A phenylalanine stands where a loop gives way to a helix, at one edge of a site on the proteasome activator PA28 C-terminal domain-containing protein from Triparma. This protein is the target of a 66-residue minibinder.

Target sequence: MDFLLTKAKSDIDAIRTAAPADMERLIAASTKCFPYKSATEASEAFKSQLDINSCDNKGNDAVSGALFVVRDEITAAIEKIMTIERFIALSTPPMEDGNNFGVTVQMMVAKFSKDVKDELTKILDSLPGYFDARAGAYEKMPTVPSKSSSSSSSSSTSSGGKDGDEKKESSSTSTEEKKSGSTSMDRANHVVAIDVSYYFKLKVALSTLTDNYAVVIDNVNKNFDKLSAPKGHSGSNSMSMF

Starting binder: SDDEDEDDLDFSGINKDILEKLKDALDDFSGNFDELKKFVRKFLKDNGVSEKAFRAYNFPGKFFFR

The predicted pose of the binder on its target:
């Protein structure tokens, strides 16, 4: 038996065996990552975490955590689909006359598997855009939080003489409470809107992965005899071995 | 949308010429697996492949050998 085909068979058998646990893990990940029922609920939660008086982009751990879960699950699924494609390719005979039912099945399953992989690749490629969008939104936020920015820079001058002389570090505090706040509401809403948009994009992405991967596995399982032995015309021997 | 389509296909008698044409047609196809199955069914019908025995097969059959 060809070493490449033997390894491909072992690899696809492992994928098939792991699939129920993989599906359970994906469903559990969706529940864990996406607890909010609506965009309003997510927006309220993300807005309550946002400090609009700070230039420090601390990120949104709920969205970034979900993003990394989705990224990891998509890359794992793509690799498994590539393994499935390789098994089918190594099992596909040259085109010739005769019974081509099994080869037609191989072509259909391989086509769908490739299309799912291509869709998942597009989703994967879109994920870095979240960090670009969020970082860009923070660059537009007010840069002068009047209270918090002065405390550390004035430690060399913190004793009583810093009031007038240390114009750089003490100037940031009390007289500016309302100036920056009046322009920051739309910018705070922008950050929250980015977080909510990507939160639900990631939820859809994980659902798309879960559903499409399940169909790929179902097609592999239901058609496995034909994928493995598309031209099994040696009577019943092929049945007993596969 | 699953493998349960009332328009099951008869794949017996798919010769090399039809198979090569199907390969080319699939390059342009886009859709889910139910849509793919319907596309392949239509393609095979348009190329003269009979549908008569398709319901007799347990597609995707475990023990199909032809």
């Amino acid at each position: 038996m060809d070493f490449l085909l033997t390894k491909a068979k072992s690899d696809i058998d492992a994928i098939r065996t792991a699939a129920p646990a993989d599906m359970e893990r994906l469903i559990a990940a969706s529940t864990k990552c996406f607890p909010y029922k609506s965009a309003t609920e997510a927006s309220e939660a993300f807005k309550s975490q946002l400090d609009i008086n700070s230039c420090d982009n601390k990120g949104n751990d709920a969205v970034s955590g979900a993003l990394f879960v989705v990224r990891d699950e998509i890359t794992a699924a793509i690799e498994k689909i590539m393994t499935i494609e390789r098994f089918i390719a190594l099992s596909t005979p040259p085109m010739e006359d005769g019974n081509n039912f099994g080869v037609t099945v191989q072509m259909m399953v391989a086509k769908f598997s490739k299309d799912v992989k291509d869709e998942l690749t597009k989703i994967l490629d879109s994920l870095p855009g979240y960090f670009d969008a969020r970082a860009g939104a923070y660059e537009k936020m007010p840069t002068v939080p009047s209270k918090s920015s002065s405390s550390s820079s004035s430690s060399s001058t913190s004793s009583g003489g810093k009031d007038g002389d240390e114009k750089k570090e003490s100037s940031s505090t009390s007289t500016e409470e309302k100036k920056s706040g009046s322009t920051s509401m739309d910018r705070a809403n922008h950050v929250v809107a980015i977080d909510v948009s990507y939160y639900f994009k990631l939820k859809v992405a994980l659902s798309t992965l879960t559903d499409n991967y399940a169909v790929v596995i179902d097609n592999v399982n239901k058609n496995f005899d034909k994928l493995s032995a598309p031209k099994g015309h040696s009577g019943s021997n092929s049945m007993s071995m596969f | 949308s699953d493998d349960e389509d009332e328009d099951d296909l008869d794949f017996s008698g798919i010769n090399k010429d039809i198979l090569e044409k199907l390969k080319d047609a699939l390059d342009d196809f886009s859709g889910n697996f139910d849509e793919l199955k319907k596309f392949v069914r239509k393609f095979l019908k348009d190329n003269g492949v009979s549908e008569k025995a398709f319901r007799a097969y347990n597609f995707p059959g475990k023990f199909f050998f032809r």

All structures and changes in binding described here are computed, not measured. Residues numbered up to 66 belong to the binder, and higher numbers to the target. Each mutant is compared with the parent, the best design so far.

## K37E and F64T

Together, K37E and F64T give a large predicted loss. In the parent, K37 in helix 3 only grazes the target's M108, and the loop residue F64 has no lasting partner. The mutant cannot be placed reliably on the target, so contacts do not show whether the charge reversal or the missing ring matters more. Both substitutions are discarded.

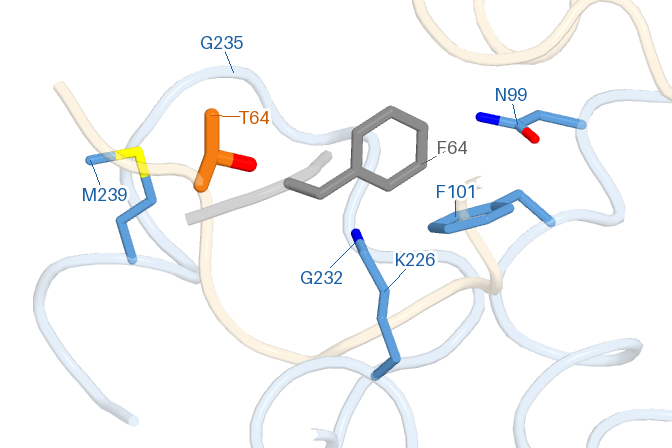
F64T, with the mutant laid onto the parent's pose, shows the old side chain in gray, the new in orange and target residues, including N99, F101 and K226, in blue. Only one of the repeated predictions is pictured each time, with dashes for its possible hydrogen bonds; the description keeps to bonds found in a majority of the models.

## L36Y

L36Y is expected to hurt. The leucine in helix 3 rests against the target's K111, whereas the tyrosine mutant has no dependable binding position. A bulky, rigid ring may fit poorly beside the lysine's hydrocarbon stem, and leucine stays.

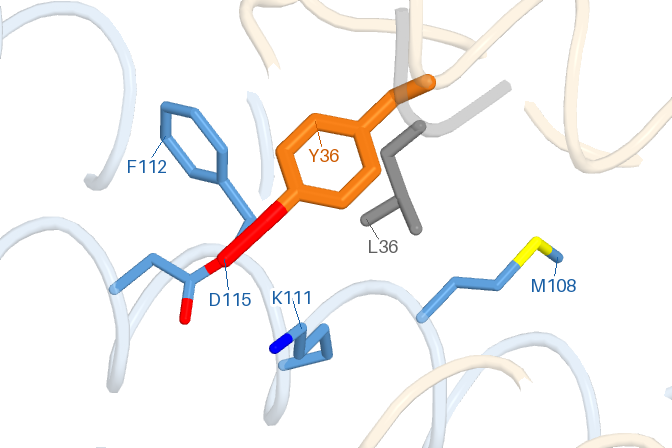
L36Y is shown with target residues M108, K111, F112 and D115.

## F11H

With F11H, the modelled interaction gets stronger. The loop phenylalanine lies against the target's F101, but histidine makes no persistent contact. The binder moves, giving up some packing while D10 gains a hydrogen bond to the backbone of the target's N99. The benefit therefore seems indirect, and this mutant becomes the parent.

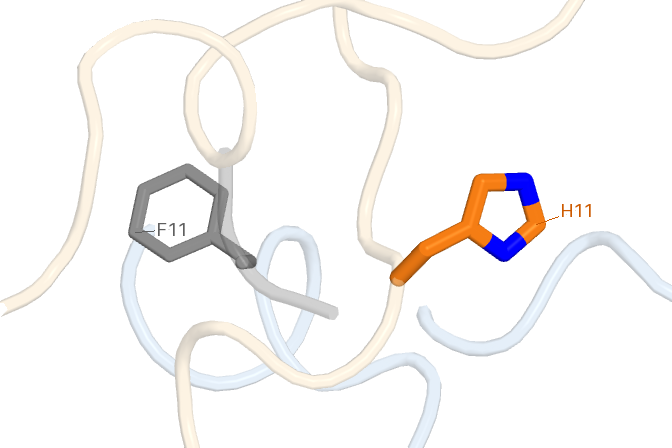
F11H is shown with the old binder laid onto the new pose and no target residue near enough to draw.

## K16L

K16L is predicted to be neutral, so lysine remains. Either residue in helix 2 touches the target's M95 and E96 and hydrogen-bonds to D97 through its own backbone. A main-chain bond needs no particular side chain, which may explain the tolerance.

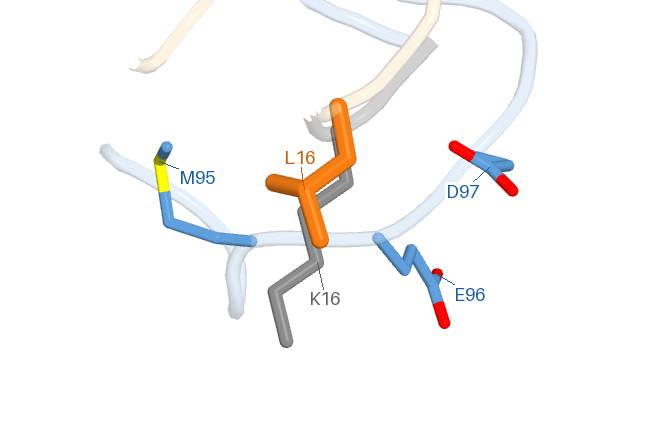
K16L appears beside target residues M95, E96 and D97.

## L26F

L26F brings a predicted loss and is dropped. The ring keeps this helix 2 position's contact with M107 and backbone bond to K111, and adds packing against M108 and K111. However, binder residues I14 and L22 leave T104, and the bond from D10 to N99 disappears. The extra bulk may displace the binder.

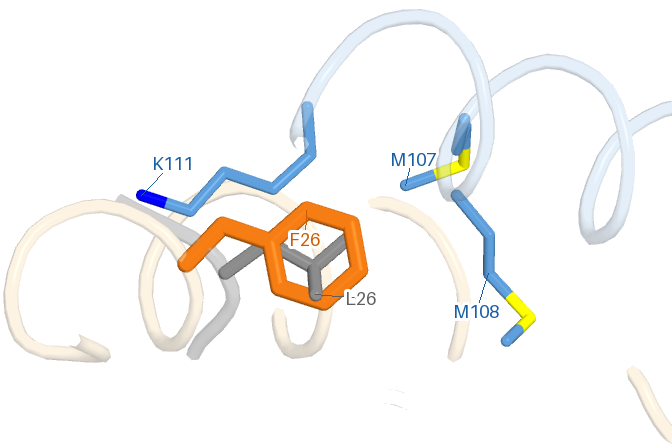
L26F is drawn with target residues M107, M108 and K111.

## F64K

The modelled interaction is essentially unchanged by F64K, and the parent stands. In this parent F64 contacts the target's V105, M108 and N223, while lysine finds no regular partner. That packing near the binder's end appears dispensable.

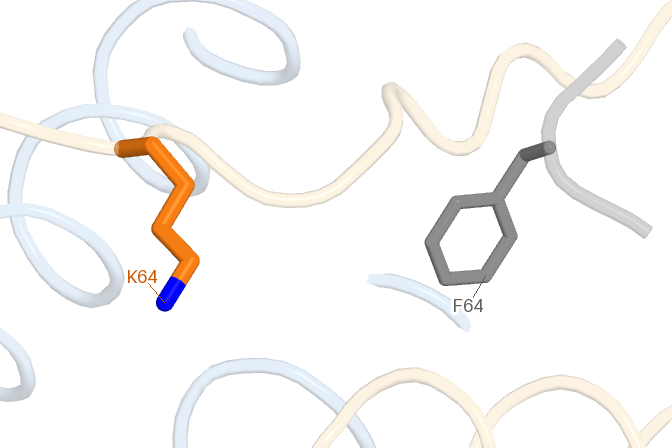
F64K is shown with the old binder laid onto the new pose, without target residues in drawing range.

## L19R and F65L

The pair L19R and F65L is predicted to be deleterious. L19 in helix 2 sits among the target's M95, N100, V103 and M107. Arginine retains these neighbours and adds hydrogen bonds to N100 and the backbone of P93 and P94. Meanwhile, position 65 exchanges packing against M108 for a faint touch on N212. Burying a charge or removing the ring could outweigh the new bonds, and neither change is kept.

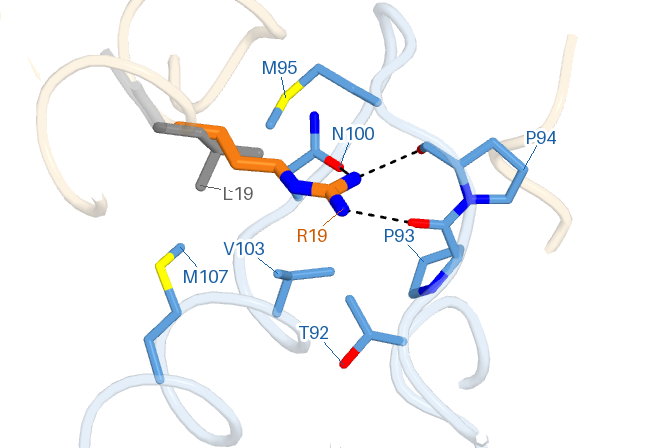
L19R is shown among target residues including P93, P94, M95, N100, V103 and M107.

## A53S

A53S is expected to make little difference. Alanine in helix 4 has no stable contact, and serine only brushes the target's F101, probably too lightly to matter. The parent is retained.

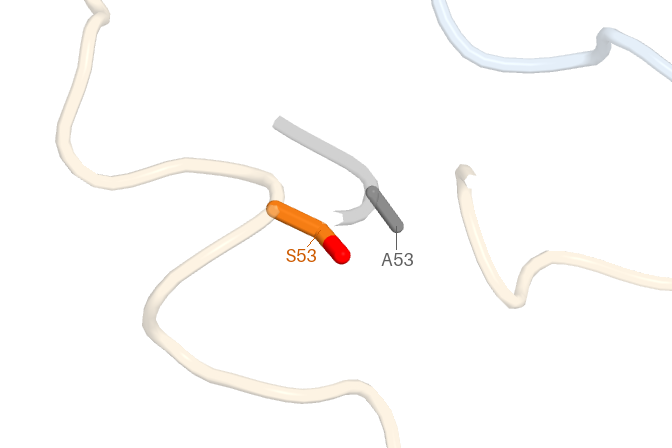
A53S appears with no target residue close enough to draw.

## K23R, F33W and Y57L

Combining K23R, F33W and Y57L yields a predicted gain, and all three carry forward. Where K23 scarcely reaches the target's M107, arginine lies against both M95 and M107. Tryptophan in helix 3 keeps the contacts with F112 and N219 and extends to M108 and V109. In helix 4, position 57 trades a marginal contact with K226 for packing against F101. Broader nonpolar contact plausibly helps, though this mutant alone cannot apportion the credit.

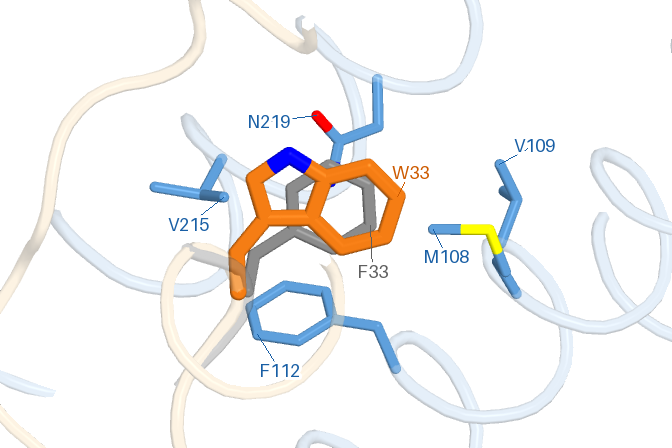
F33W is shown with target residues M108, V109, F112, V215 and N219.

## R23Q, L36M and A53I

R23Q, L36M and A53I together are predicted to be neutral. Glutamine holds on to the target's M107 but loses M95, methionine adds F112 to its neighbours M108 and K111, and isoleucine meets F101 more fully than alanine. These effects may cancel, or each may be small. None of the substitutions is adopted.

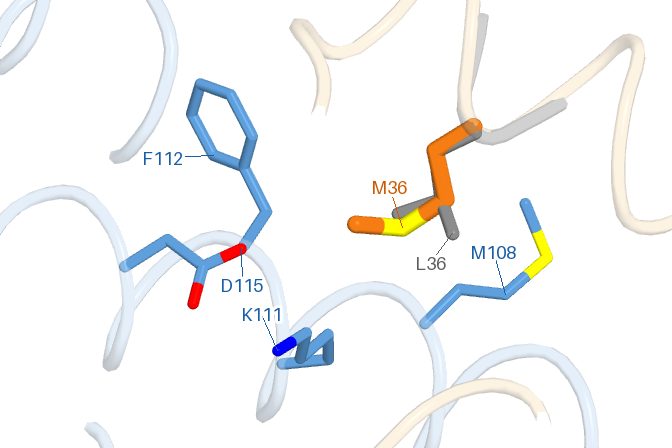
L36M appears with target residues M108, K111, F112 and D115.

## S12N

S12N produces no clear predicted change. The loop serine skims the target's N100 and F101, and asparagine is just as loosely associated with G98, N99 and F101. Serine stays at this apparently peripheral position.

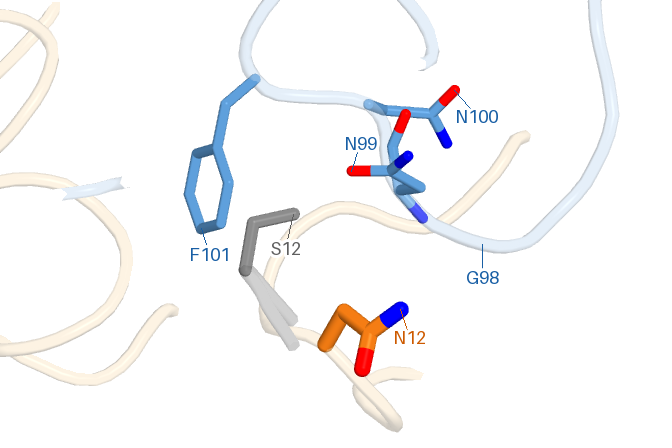
S12N is drawn beside target residues G98, N99, N100 and F101.

## W33F

With the reversion W33F, the modelled interaction gets weaker. Phenylalanine still meets the target's F112 and N219 but no longer reaches M108 or V109. This isolates one part of the earlier triple substitution and suggests that the larger ring contributes by covering more of the target helix. Tryptophan remains.

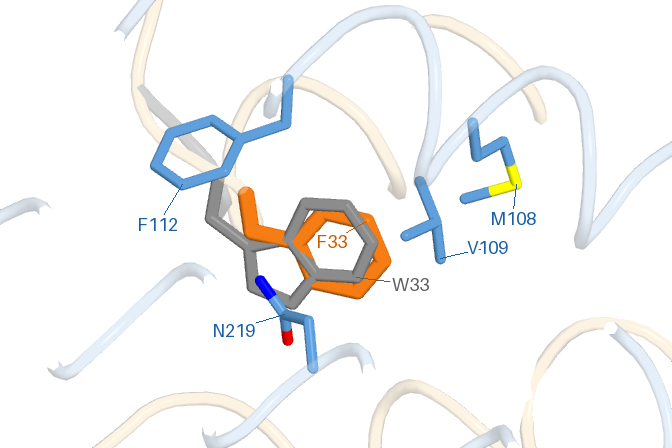
W33F is shown with target residues M108, V109, F112 and N219.

## I14R

I14R is predicted to be deleterious and is set aside. The loop isoleucine nestles against the target's N100 and bonds to it through the backbone. Arginine loses both interactions and only grazes D97. Binder residues G13 and N15 gain backbone bonds to D97, but these apparently fail to compensate, and L57 also leaves F101.

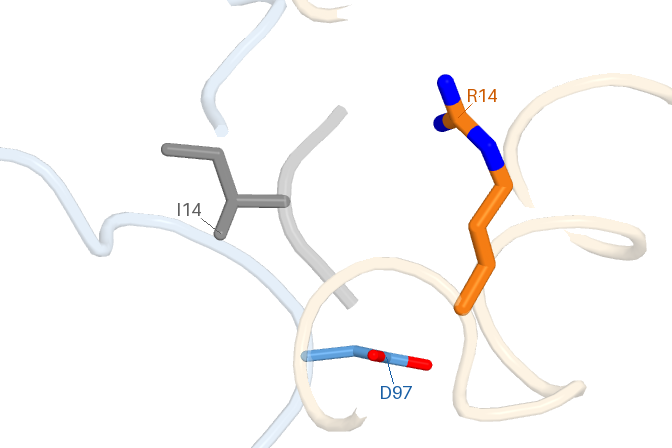
I14R is shown near the target's D97, with the old binder laid onto the new pose.

## K37E and F59Y

K37E with F59Y is expected to hurt greatly, so the parent stands. Both K37 and the loop residue F59 contact the target's M108 in the parent, and the mutant has no trustworthy placement. K37E is common to both large predicted losses, which casts suspicion on the glutamate, although it is not tested alone.

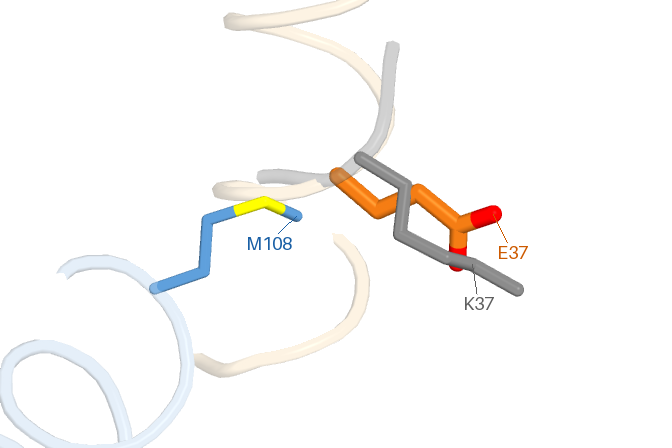
K37E is shown near the target's M108, with the mutant laid onto the parent's pose.

## A53V and G61K

A53V and G61K are jointly predicted to be beneficial, and both enter the parent. Valine settles against the target's F101, which alanine hardly reaches. G61 lightly touches K222, whereas lysine has no consistent partner. As the binder shifts, A56 meets F101, I14 meets T104 and L26 meets M108, although W33 loses several neighbours. Better packing around F101 is a plausible cause, but G61K may also contribute.

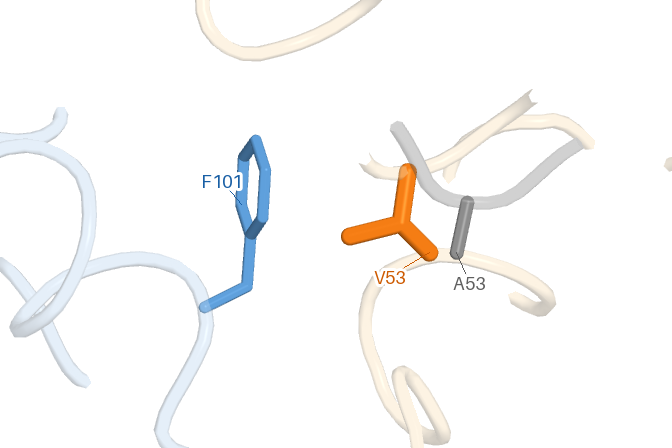
A53V is shown beside the target's F101, with the old binder laid onto the new pose.

## S12N and K37M

A predicted loss follows from S12N with K37M. Unlike the loosely placed serine, asparagine bonds to the target's N99 and leans on F101. Methionine reaches M108, while this parent's K37 has no regular contact. Elsewhere, L26 leaves M108, L57 trades V105 for M108, and N58 loses its bond to N223. The earlier neutrality of S12N points tentatively to K37M, though the parent has since changed. Neither is kept.

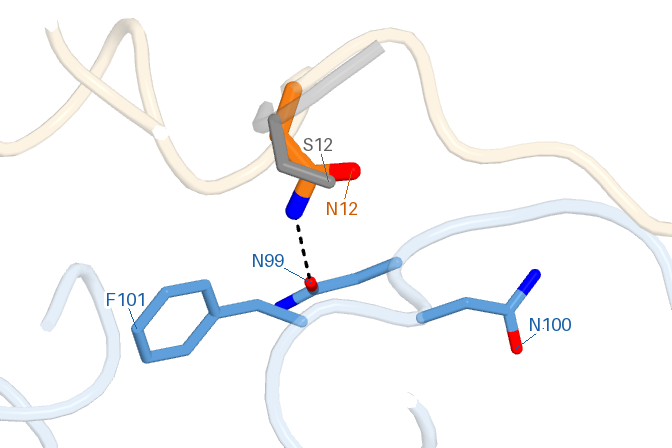
S12N appears with target residues N99, N100 and F101.

## L19I, A56V and F65M

When L19I, A56V and F65M are combined, the modelled interaction gets weaker. Isoleucine keeps leucine's target neighbours and adds T104, and position 56 stays against F101. Methionine, however, gives up the contacts of F65 with V116, E119 and N212, while binder residues E20 and R23 part from M95. Lost packing in either region could be responsible, and the parent is retained.

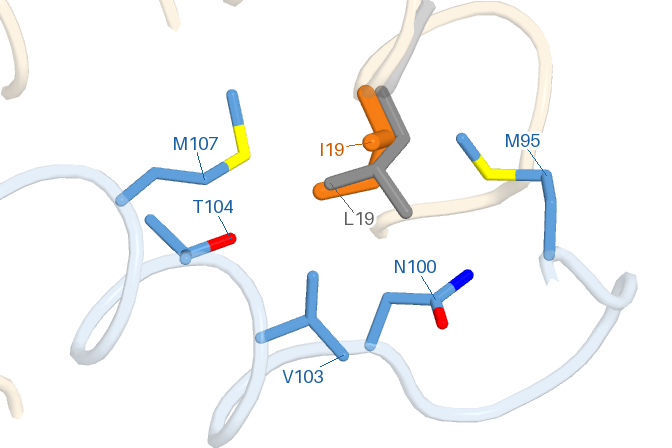
L19I is drawn among target residues M95, N100, V103, T104 and M107.

## The resulting design

The best design carries F11H, K23R, F33W, A53V, Y57L and G61K. It shows a large predicted gain over the start, and its interface is modelled with confidence.

Final binder: SDDEDEDDLDHSGINKDILEKLRDALDDFSGNWDELKKFVRKFLKDNGVSEKVFRALNFPKKFFFR

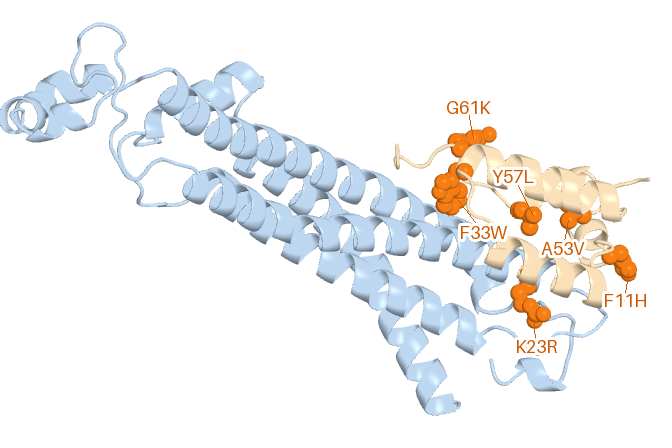
The final complex shows the target in pale blue and the binder in pale orange, with side chains that differ from the start as orange spheres.

The predictions favor a binder that covers the target's nonpolar helical face and hydrogen-bonds to the adjoining loop. Around the target's F101 they favor aliphatic side chains, supplied by L9, V53, A56 and L57. The target's M95, M107 and M108 are covered mainly by L19, L22, L26, V40, F59 and the long side chain of R23. Tryptophan is preferred to phenylalanine at position 33, facing F112, and leucine suits position 36 beside K111. The binder's tail, from P60 to F65, adds packing around the target's V116, N212 and V215, although position 64 tolerates lysine in an earlier parent.

Much of the polar recognition uses the binder's backbone, with I14 bonding to N100, K16 to D97, and L26 and F29 to K111. D10 and N58 add bonds to N99 and N223. The predictions argue against the aromatic replacements tried at positions 26 and 36 and against arginine at 14. Less certainly, because the evidence comes from combined substitutions, they also favor avoiding arginine at 19 and keeping lysine at 37, especially over glutamate.